The target is a bacterial YchJ-like middle NTF2-like domain-containing protein, and the sequence here may be just one domain of it.

Target sequence: MPTETNGLCPCGSQKEYRDCCGRFLEKKALPPTAEALMRSRYTAYVKGDLDYLVETDFHEVDREATKAWMQSATFYRLEILKVYRGKALDKKGRIEFKAWYRDEEGEERIHHELSDFEKYKGRWYYSGGLAAT

The starting design is a 94-residue minibinder: QNALSKAQLQAIAQRLLKEAAPVLTPVQYGILKAQLKKAIKDMQQELKTGKKTSKYSLTAKGQIKRLQAIAQKAVRTARRDRRRILGRDHHRRQ

Structure prediction before any mutation:
Amino acid sequence: MPTETNGLCPCGSQKEYRDCCGRFLEKKALPPTAEALMRSRYTAYVKGDLDYLVETDFHEVDREATKAWMQSATFYRLEILKVYRGKALDKKGRIEFKAWYRDEEGEERIHHELSDFEKYKGRWYYSGGLAAT
Amino acid sequence: QNALSKAQLQAIAQRLLKEAAPVLTPVQYGILKAQLKKAIKDMQQELKTGKKTSKYSLTAKGQIKRLQAIAQKAVRTARRDRRRILGRDHHRRQ
Repeated sequence: MPTETNGLCPCGSQKEYRDCCGRFLEKKALPPTAEALMRSRYTAYVKGDLDYLVETDFHEVDREATKAWMQSATFYRLEILKVYRGKALDKKGRIEFKAWYRDEEGEERIHHELSDFEKYKGRWYYSGGLAAT
Repeated sequence: QNALSKAQLQAIAQRLLKEAAPVLTPVQYGILKAQLKKAIKDMQQELKTGKKTSKYSLTAKGQIKRLQAIAQKAVRTARRDRRRILGRDHHRRQ
């Protein structure tokens, strides 16, 4: 489950974790784009980093329920399908992606989401999502 | 009336999850599932101790209302996200 300091970022970027999402989860930099934020939030799910998910959500988060759900799901693959805006100079971004996970019973699930992101006071936040079925 | 069994509460929670699922993202669904599971656990503990930790009674009706309220809040949050994403937010520009 945890990234094994042997290298590649769980987000699938083909970069080493410490040069990719690790920079953001370890608070060495802020994600410069909506995509960087989205990849880092996915990596936070993989690594069980609840604080990062709370800090990067524009809305209120139920910490206890979120923690319980993170512990019950094992994410293992991310695929970004489409990126609409969300570059460094934009204030809004939207990303369509698929995330693969295994549930508590070991069943593989593929969930497809259209996610909205917004920049507020210089920081990118996840601001909502719509199931893209 | 008497309190519902754990199994009956689980069945109600599963129905509420199924009804909410079409408007929820994977994260919202997982969080709602966890919230309902916790509420059932809390109600079982409250029945054992006799000590209430919420405004809802431990009668069957109160237990159902408690689960329904949790699911309704999740659905309201999801609908707000949908409105924002589709541009139907109350603050939309002219």

The site spans a helical patch of the target, including Glu64, Ala65 and Trp69, and a strand surface carrying Arg94, His111, Asp116 and Leu130. The binder meets it with its second helix, the loop just before that helix, and its third helix. All structures and binding effects described here are inferred by computation, and none has been measured. Each design edits the baseline, meaning the best binder so far.

## Design 1: p.Ile31Tyr and p.Ala34Arg

Both edits fall in the binder's second helix, where Ile31 grazes target Ala65, Thr66 and Trp69, and Ala34 rests on target Ala65. The pair is strongly disfavored by the calculation, and no reliable pose emerges. Two larger side chains may crowd the helical patch, though neither can be blamed individually.

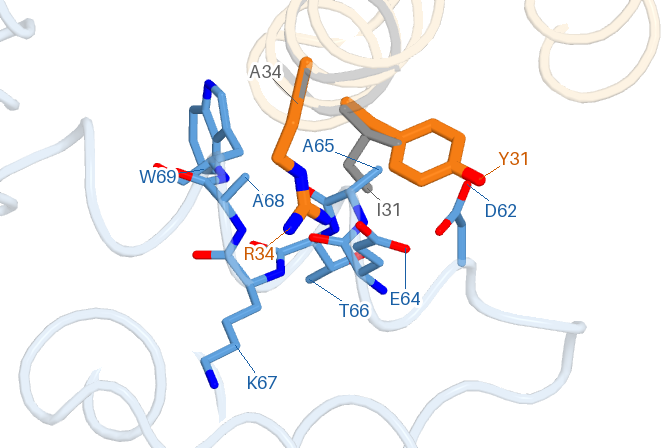
Edits p.Ile31Tyr and p.Ala34Arg are overlaid on the baseline pose near target Ala65, Thr66 and Trp69, with old side chains gray, new ones orange and target residues blue. In every panel, a dashed line is a polar contact in that particular model; the description keeps to bonds found in a majority of the models.

## Design 2: p.Pro26His and p.Gly30Met

Early in the same helix, binder Pro26 lies against target His111, while binder Gly30 only brushes target Trp69. The calculation disfavors replacing them with histidine and methionine. His26 keeps the old contact and hydrogen-bonds to target Tyr101, Met30 meets target Trp69, and binder Ile31 settles on target Ala65. These added contacts do not explain the result.

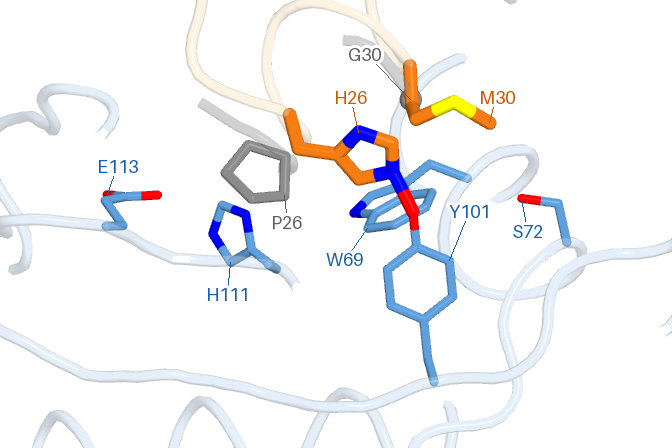
Edits p.Pro26His and p.Gly30Met appear with target Trp69, Tyr101 and His111.

## Design 3: p.Thr25Trp

Binder Thr25, in the loop before the second helix, sits against target Glu113, Gly129 and Leu130. Tryptophan here is heavily disfavored. The binder can no longer be placed with confidence, possibly because an indole ring needs more room than the strands allow.

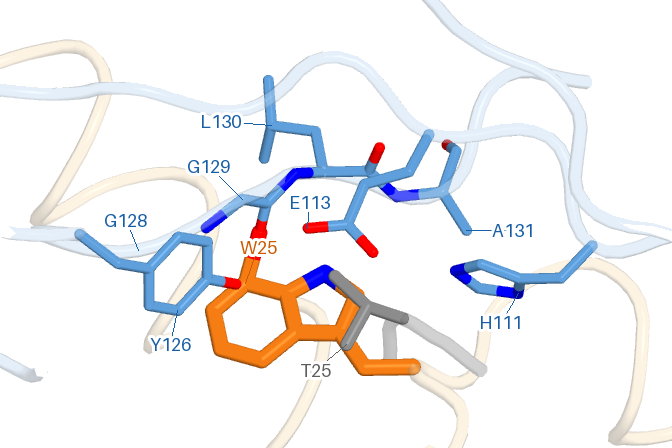
Edit p.Thr25Trp is shown beside target Glu113, Gly129 and Leu130.

## Design 4: p.Gln35Leu and p.Ile85Glu

Binder Gln35, in the second helix, hydrogen-bonds to target Asp62 and touches Ala65. Binder Ile85, in the third, has a backbone hydrogen bond to target Arg94 and also contacts target Asp116, Gly129 and Leu130. The calculation strongly disfavors the two edits and gives no dependable pose. Leucine's side chain cannot hydrogen-bond, and glutamate would put a negative charge near target Asp116, so either could be responsible.

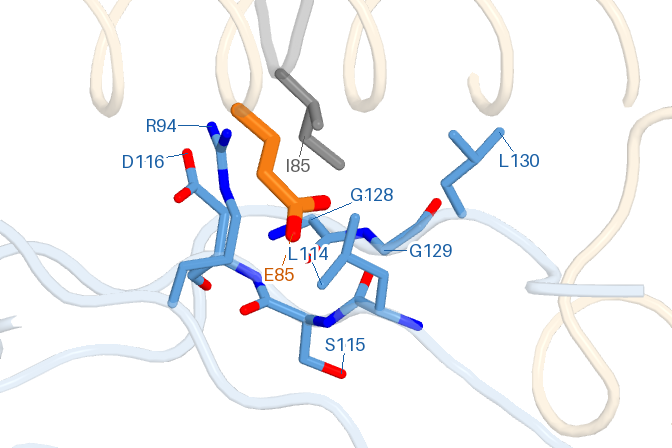
Edit p.Ile85Glu is overlaid on the baseline pose among target Arg94, Asp116 and Leu130.

## Design 5: p.Gly30Pro and p.Asp81Gln

These edits replace binder Gly30, in faint contact with target Trp69, and binder Asp81, which lies on target Gly128 from the third helix. Together they are disfavored by a wide margin, leaving the pose uncertain. Proline this far into a helix may break its backbone hydrogen bonding, but the loss of aspartate could also matter.

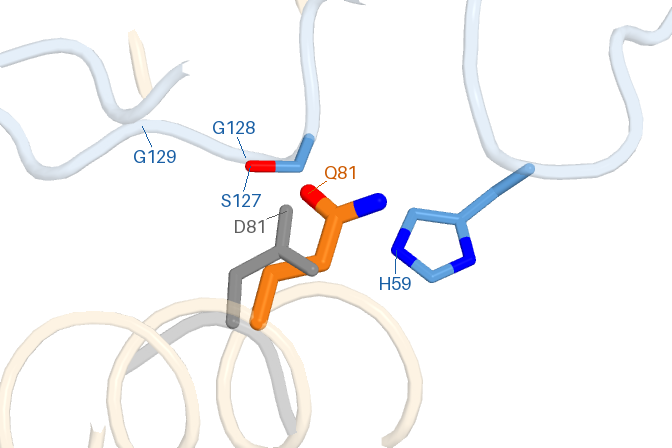
Edit p.Asp81Gln is overlaid on the baseline pose near target Ser127, Gly128 and Gly129.

## Design 6: p.Val27Pro

Binder Val27, in the first turn of the second helix, touches target Tyr45 and Trp69. Proline is strongly favored by the calculation, and this design becomes the baseline.

Pro27 keeps target Trp69 and trades Tyr45 for His111. Elsewhere, binder Pro26 reaches target Tyr101, binder Ile31 rests on target Ala65, and binder Asp81 hydrogen-bonds to the backbone of target Gly129. A helix's first turn tolerates proline because its backbone nitrogens need not donate helical hydrogen bonds. The rigid ring may steady that turn while fitting against the target's aromatic side chains.

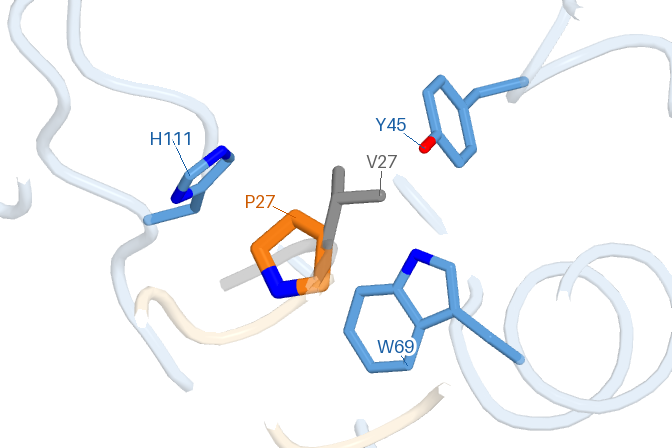
Edit p.Val27Pro appears with target Tyr45, Trp69 and His111.

## Design 7: p.Lys38Glu

This edit reverses the charge of binder Lys38, a second-helix residue lying against target Glu64. The calculation strongly disfavors it. Glu38 has no lasting target contact, while binder Asp89 gains a salt bridge to target Arg94. Repulsion from Glu64 may contribute in this baseline, although the cost of a surface charge can depend on the rest of the interface.

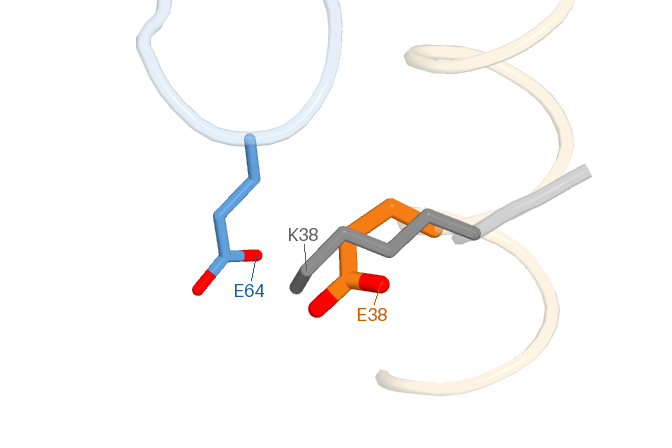
Edit p.Lys38Glu is shown with target Glu64.

## Design 8: p.Thr25Arg

Binder Thr25 now contacts target Glu113, Leu130 and Ala131. Arginine in its place is heavily disfavored, with no trustworthy pose. Although it could in principle pair with Glu113, it may, like tryptophan, be too large for this spot.

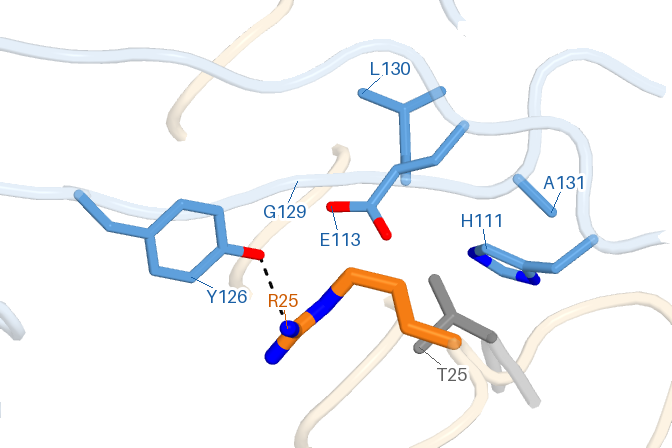
Edit p.Thr25Arg is drawn beside target Glu113, Leu130 and Ala131.

## Design 9: p.Arg88Trp

Binder Arg88 lies in the loop after the third helix and has no persistent contact with the target. The calculation disfavors tryptophan by a large margin and cannot settle on a pose. The baseline contacts offer no explanation.

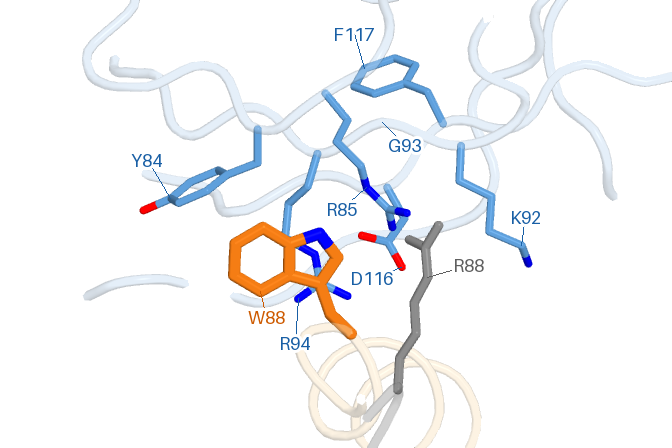
Edit p.Arg88Trp is overlaid on the baseline pose near target Lys92, Arg94 and Asp116.

## Design 10: p.Arg84Glu

From the third helix, binder Arg84 hydrogen-bonds to target His59 and to the backbone of target Ser127. Reversing its charge is strongly disfavored, and the complex is not reliably modelled. Glutamate lacks arginine's side-chain hydrogen-bond donors and may be repelled by target Asp116 and Glu118.

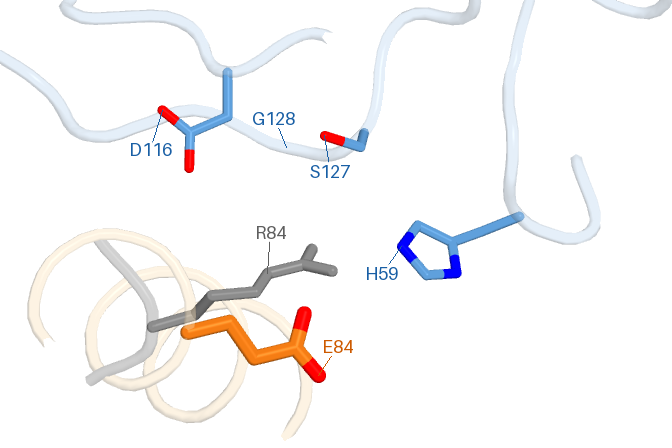
Edit p.Arg84Glu is overlaid on the baseline pose with target His59, Asp116 and Ser127.

## Design 11: p.Pro26Asp and p.Ala34Phe

Binder Pro26 rests on target Tyr101 and His111, and binder Ala34 on target Ala65. The calculation favors this pair of edits, and both join Pro27 in the baseline.

Asp26 touches target Trp69, Tyr101 and His111, with a hydrogen bond to Tyr101 and a backbone hydrogen bond to His111. Phe34 covers target Ala65 and Ala68, and binder Thr25 gains contact with target His111. Aspartate suits the start of a helix and can accept a bond from a tyrosine hydroxyl, while the small alanines plausibly offer a nonpolar bed for a phenyl ring. Either edit, or both, may account for the gain.

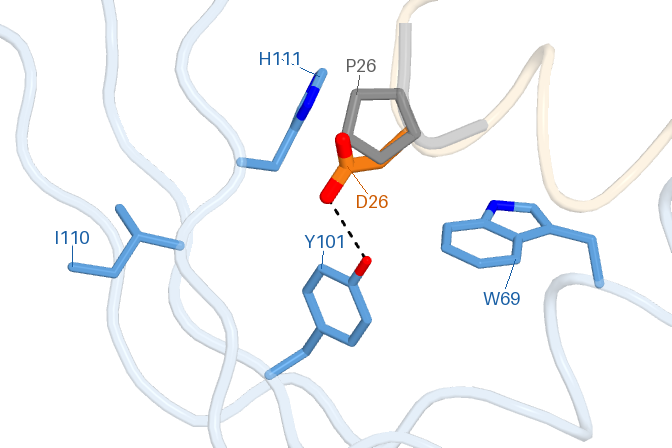
Edit p.Pro26Asp appears with target Trp69, Tyr101, Ile110 and His111.

## Design 12: p.Asp26Asn and p.Gln35Leu

Binder Asp26 bonds to target Tyr101 and His111 and touches Trp69, while binder Gln35 bonds to target Asp62 and touches Ala65. The combined change is strongly disfavored by the calculation.

Asn26 keeps the bond to target Tyr101 and adds one to the backbone of target Ile110, but loses the Trp69 contact and the His111 bond. Leu35 retains only target Ala65. Binder Ile31 also leaves target Trp69, and binder Arg80 leaves target His59. Both designs containing Leu35 fare badly, suggesting that the Asp62 bond matters, but neither isolates it.

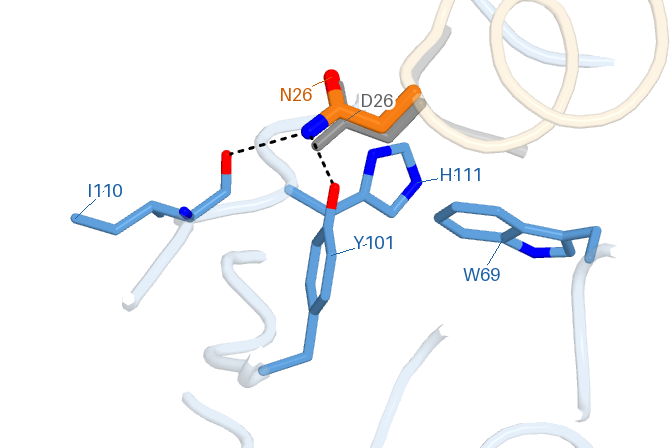
Edit p.Asp26Asn is shown among target Trp69, Tyr101, Ile110 and His111.

## Design 13: p.Thr25Gln

In this baseline, binder Thr25 nestles among target His111, Glu113, Leu130 and Ala131. The calculation heavily disfavors glutamine and finds no convincing placement. Aromatic, charged and neutral polar replacements have now fared alike, which points to a need for threonine's short, branched shape.

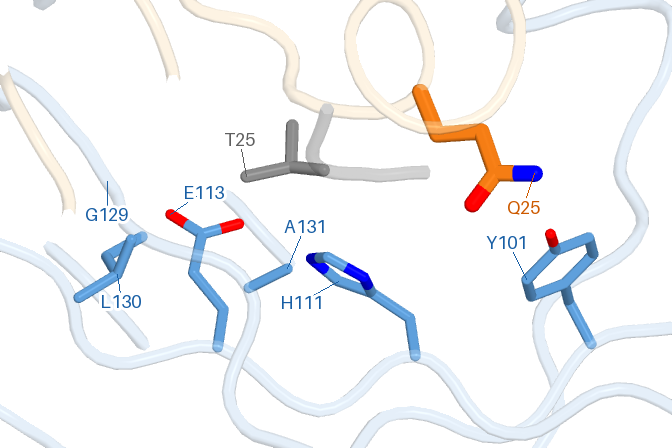
Edit p.Thr25Gln is overlaid on the baseline pose near target His111, Glu113 and Leu130.

## Design 14: p.Lys38Glu

Binder Lys38 still lies against target Glu64, and its charge is reversed again, now with binder Asp26 and Phe34 present. This time the edit is neither favored nor disfavored, and Lys38 stays. Glu38 sits near the like charge of target Glu64, and binder Ile31 loses contact with target Trp69. The revised interface may absorb a change that is costly in design 7.

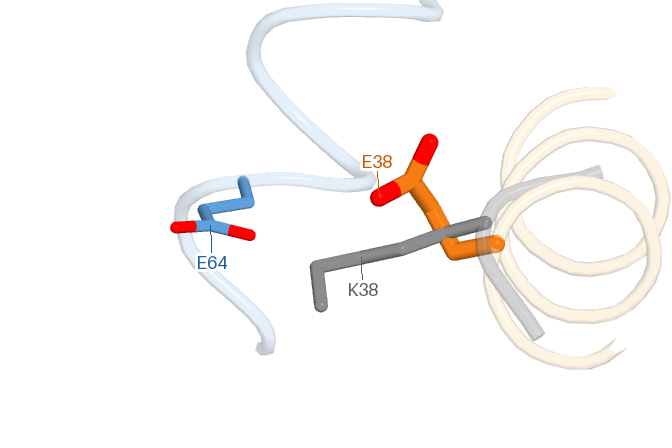
Edit p.Lys38Glu is drawn next to target Glu64.

## Design 15: p.Leu36Phe

Binder Leu36 belongs to the second helix but makes no sustained target contact. The calculation is essentially indifferent to phenylalanine, and the edit is not kept. Phe36 does not engage the target either, which probably explains why this hydrophobic exchange matters so little.

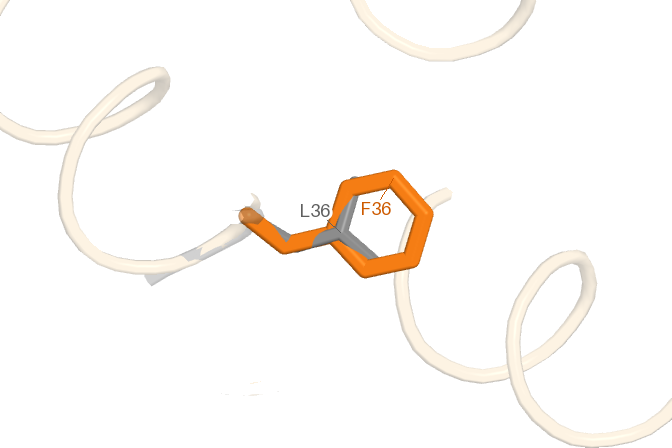
Edit p.Leu36Phe is shown with no target residue close enough to draw.

## Design 16: p.Ile85Trp

Binder Ile85 fits against target Arg94, Leu114, Asp116, Gly129 and Leu130, with a backbone hydrogen bond to Arg94. Enlarging it to tryptophan is disfavored. Trp85 keeps the bond but loses target Asp116 and Gly129, and binder Leu86 comes off target Leu130. The broad, flat ring seems to match this surface less well than isoleucine does.

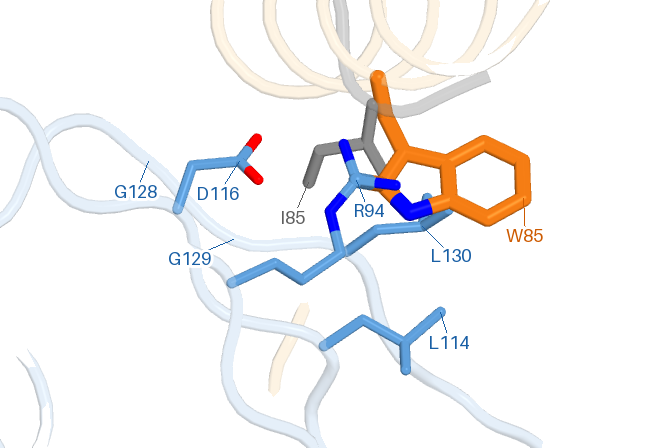
Edit p.Ile85Trp appears with target Arg94, Leu114, Asp116 and Leu130.

## Design 17: p.Arg80Gln

Binder Arg80, in the third helix, leans on target His59. Glutamine comes out about level with the baseline, which keeps arginine. Gln80 has no stable target contact, so the contact with His59 probably contributes little.

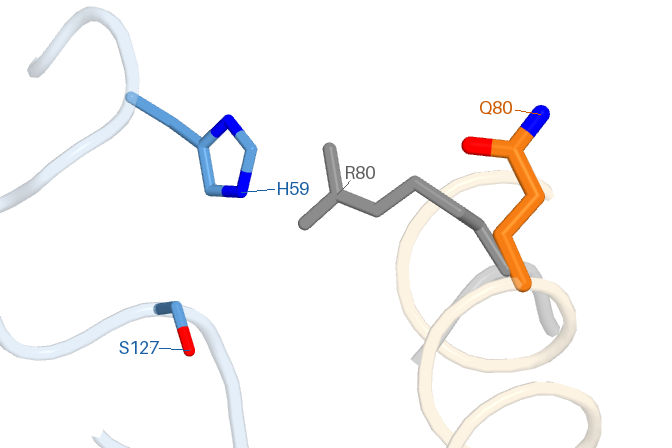
Edit p.Arg80Gln is shown near target His59 and Ser127.

## Design 18: p.Asp26Pro and p.Pro27Val

Binder Asp26 and Pro27 both touch target Trp69 and His111, and Asp26 also bonds to target Tyr101. Restoring both starting residues, while keeping binder Phe34, is strongly disfavored by the calculation.

Pro26 touches target Tyr101 and His111 without hydrogen bonds, and Val27 touches target Trp69 and His111. Binder Thr25 loses target His111, binder Ile31 loses target Ala65, and binder Arg84 loses its bond to the backbone of target Ser127. The Asp26–Pro27 pair appears to help seat both helices in a way that Phe34 alone cannot.

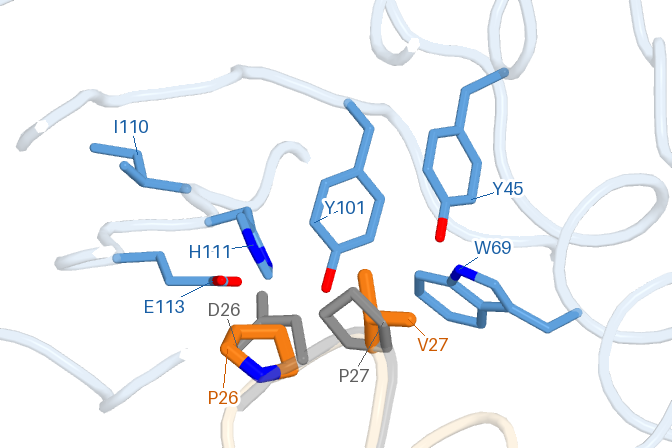
Edits p.Asp26Pro and p.Pro27Val appear with target Tyr45, Trp69, Tyr101 and His111.

## Design 19: p.Leu24Trp

Binder Leu24, in the loop before the second helix, just skims target Ala131. The calculation strongly disfavors tryptophan here. Trp24 makes the same faint contact, while binder Thr25 gains target Gly129 and binder Arg84 gains a backbone hydrogen bond to target Arg94. These changes leave the penalty unexplained.

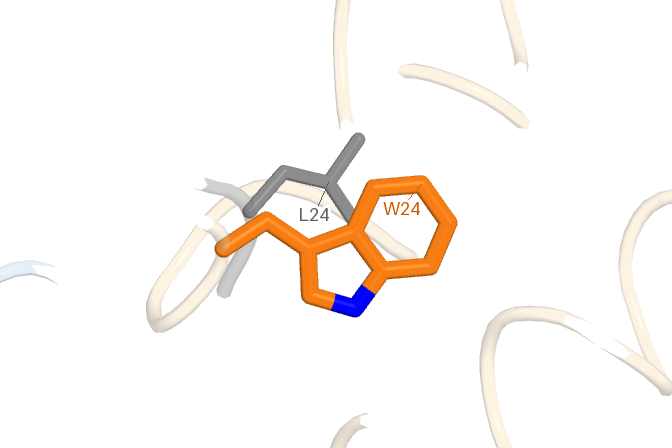
Edit p.Leu24Trp is shown with no target residue within drawing range.

## The final design

The best design overall is design 11, carrying p.Pro26Asp, p.Val27Pro and p.Ala34Phe. The calculation strongly favors it over the start and predicts its interface with confidence.

Final sequence: QNALSKAQLQAIAQRLLKEAAPVLTDPQYGILKFQLKKAIKDMQQELKTGKKTSKYSLTAKGQIKRLQAIAQKAVRTARRDRRRILGRDHHRRQ

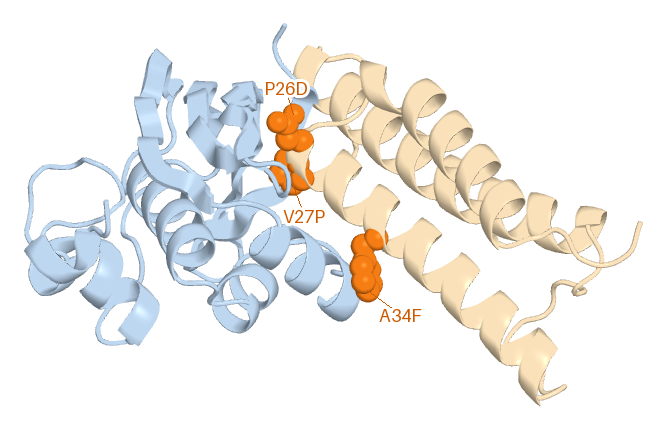
The whole final complex shows the target in pale blue and the binder in pale orange, with side chains that differ from the start as orange spheres.

## What this target wants from a binder

The predictions favor a compact Thr25–Asp26–Pro27 segment on the binder, set against target Trp69, Tyr101, His111 and the neighboring strand surface. That means a short side chain at 25, a hydrogen-bond acceptor at 26 and proline at 27, with the proline the only gain traced to a single edit. Along the target's helical patch, they favor nonpolar binder residues Ile31 and Phe34 over target Ala65, with binder Gln35 bonding to target Asp62, although these positions are only edited in combination with others.

On the binder's third helix, the predictions favor a branched hydrophobic residue at 85 and a positive hydrogen-bond donor at 84, where the final model has arginine forming salt bridges with target Asp116 and Glu118. Binder positions 36 and 80 tolerate the substitutions tried, and lysine is the safer choice at 38.

The changes to avoid, by these predictions, are longer side chains at binder position 25, a negative charge at 84, and tryptophan at 24, 85 or 88.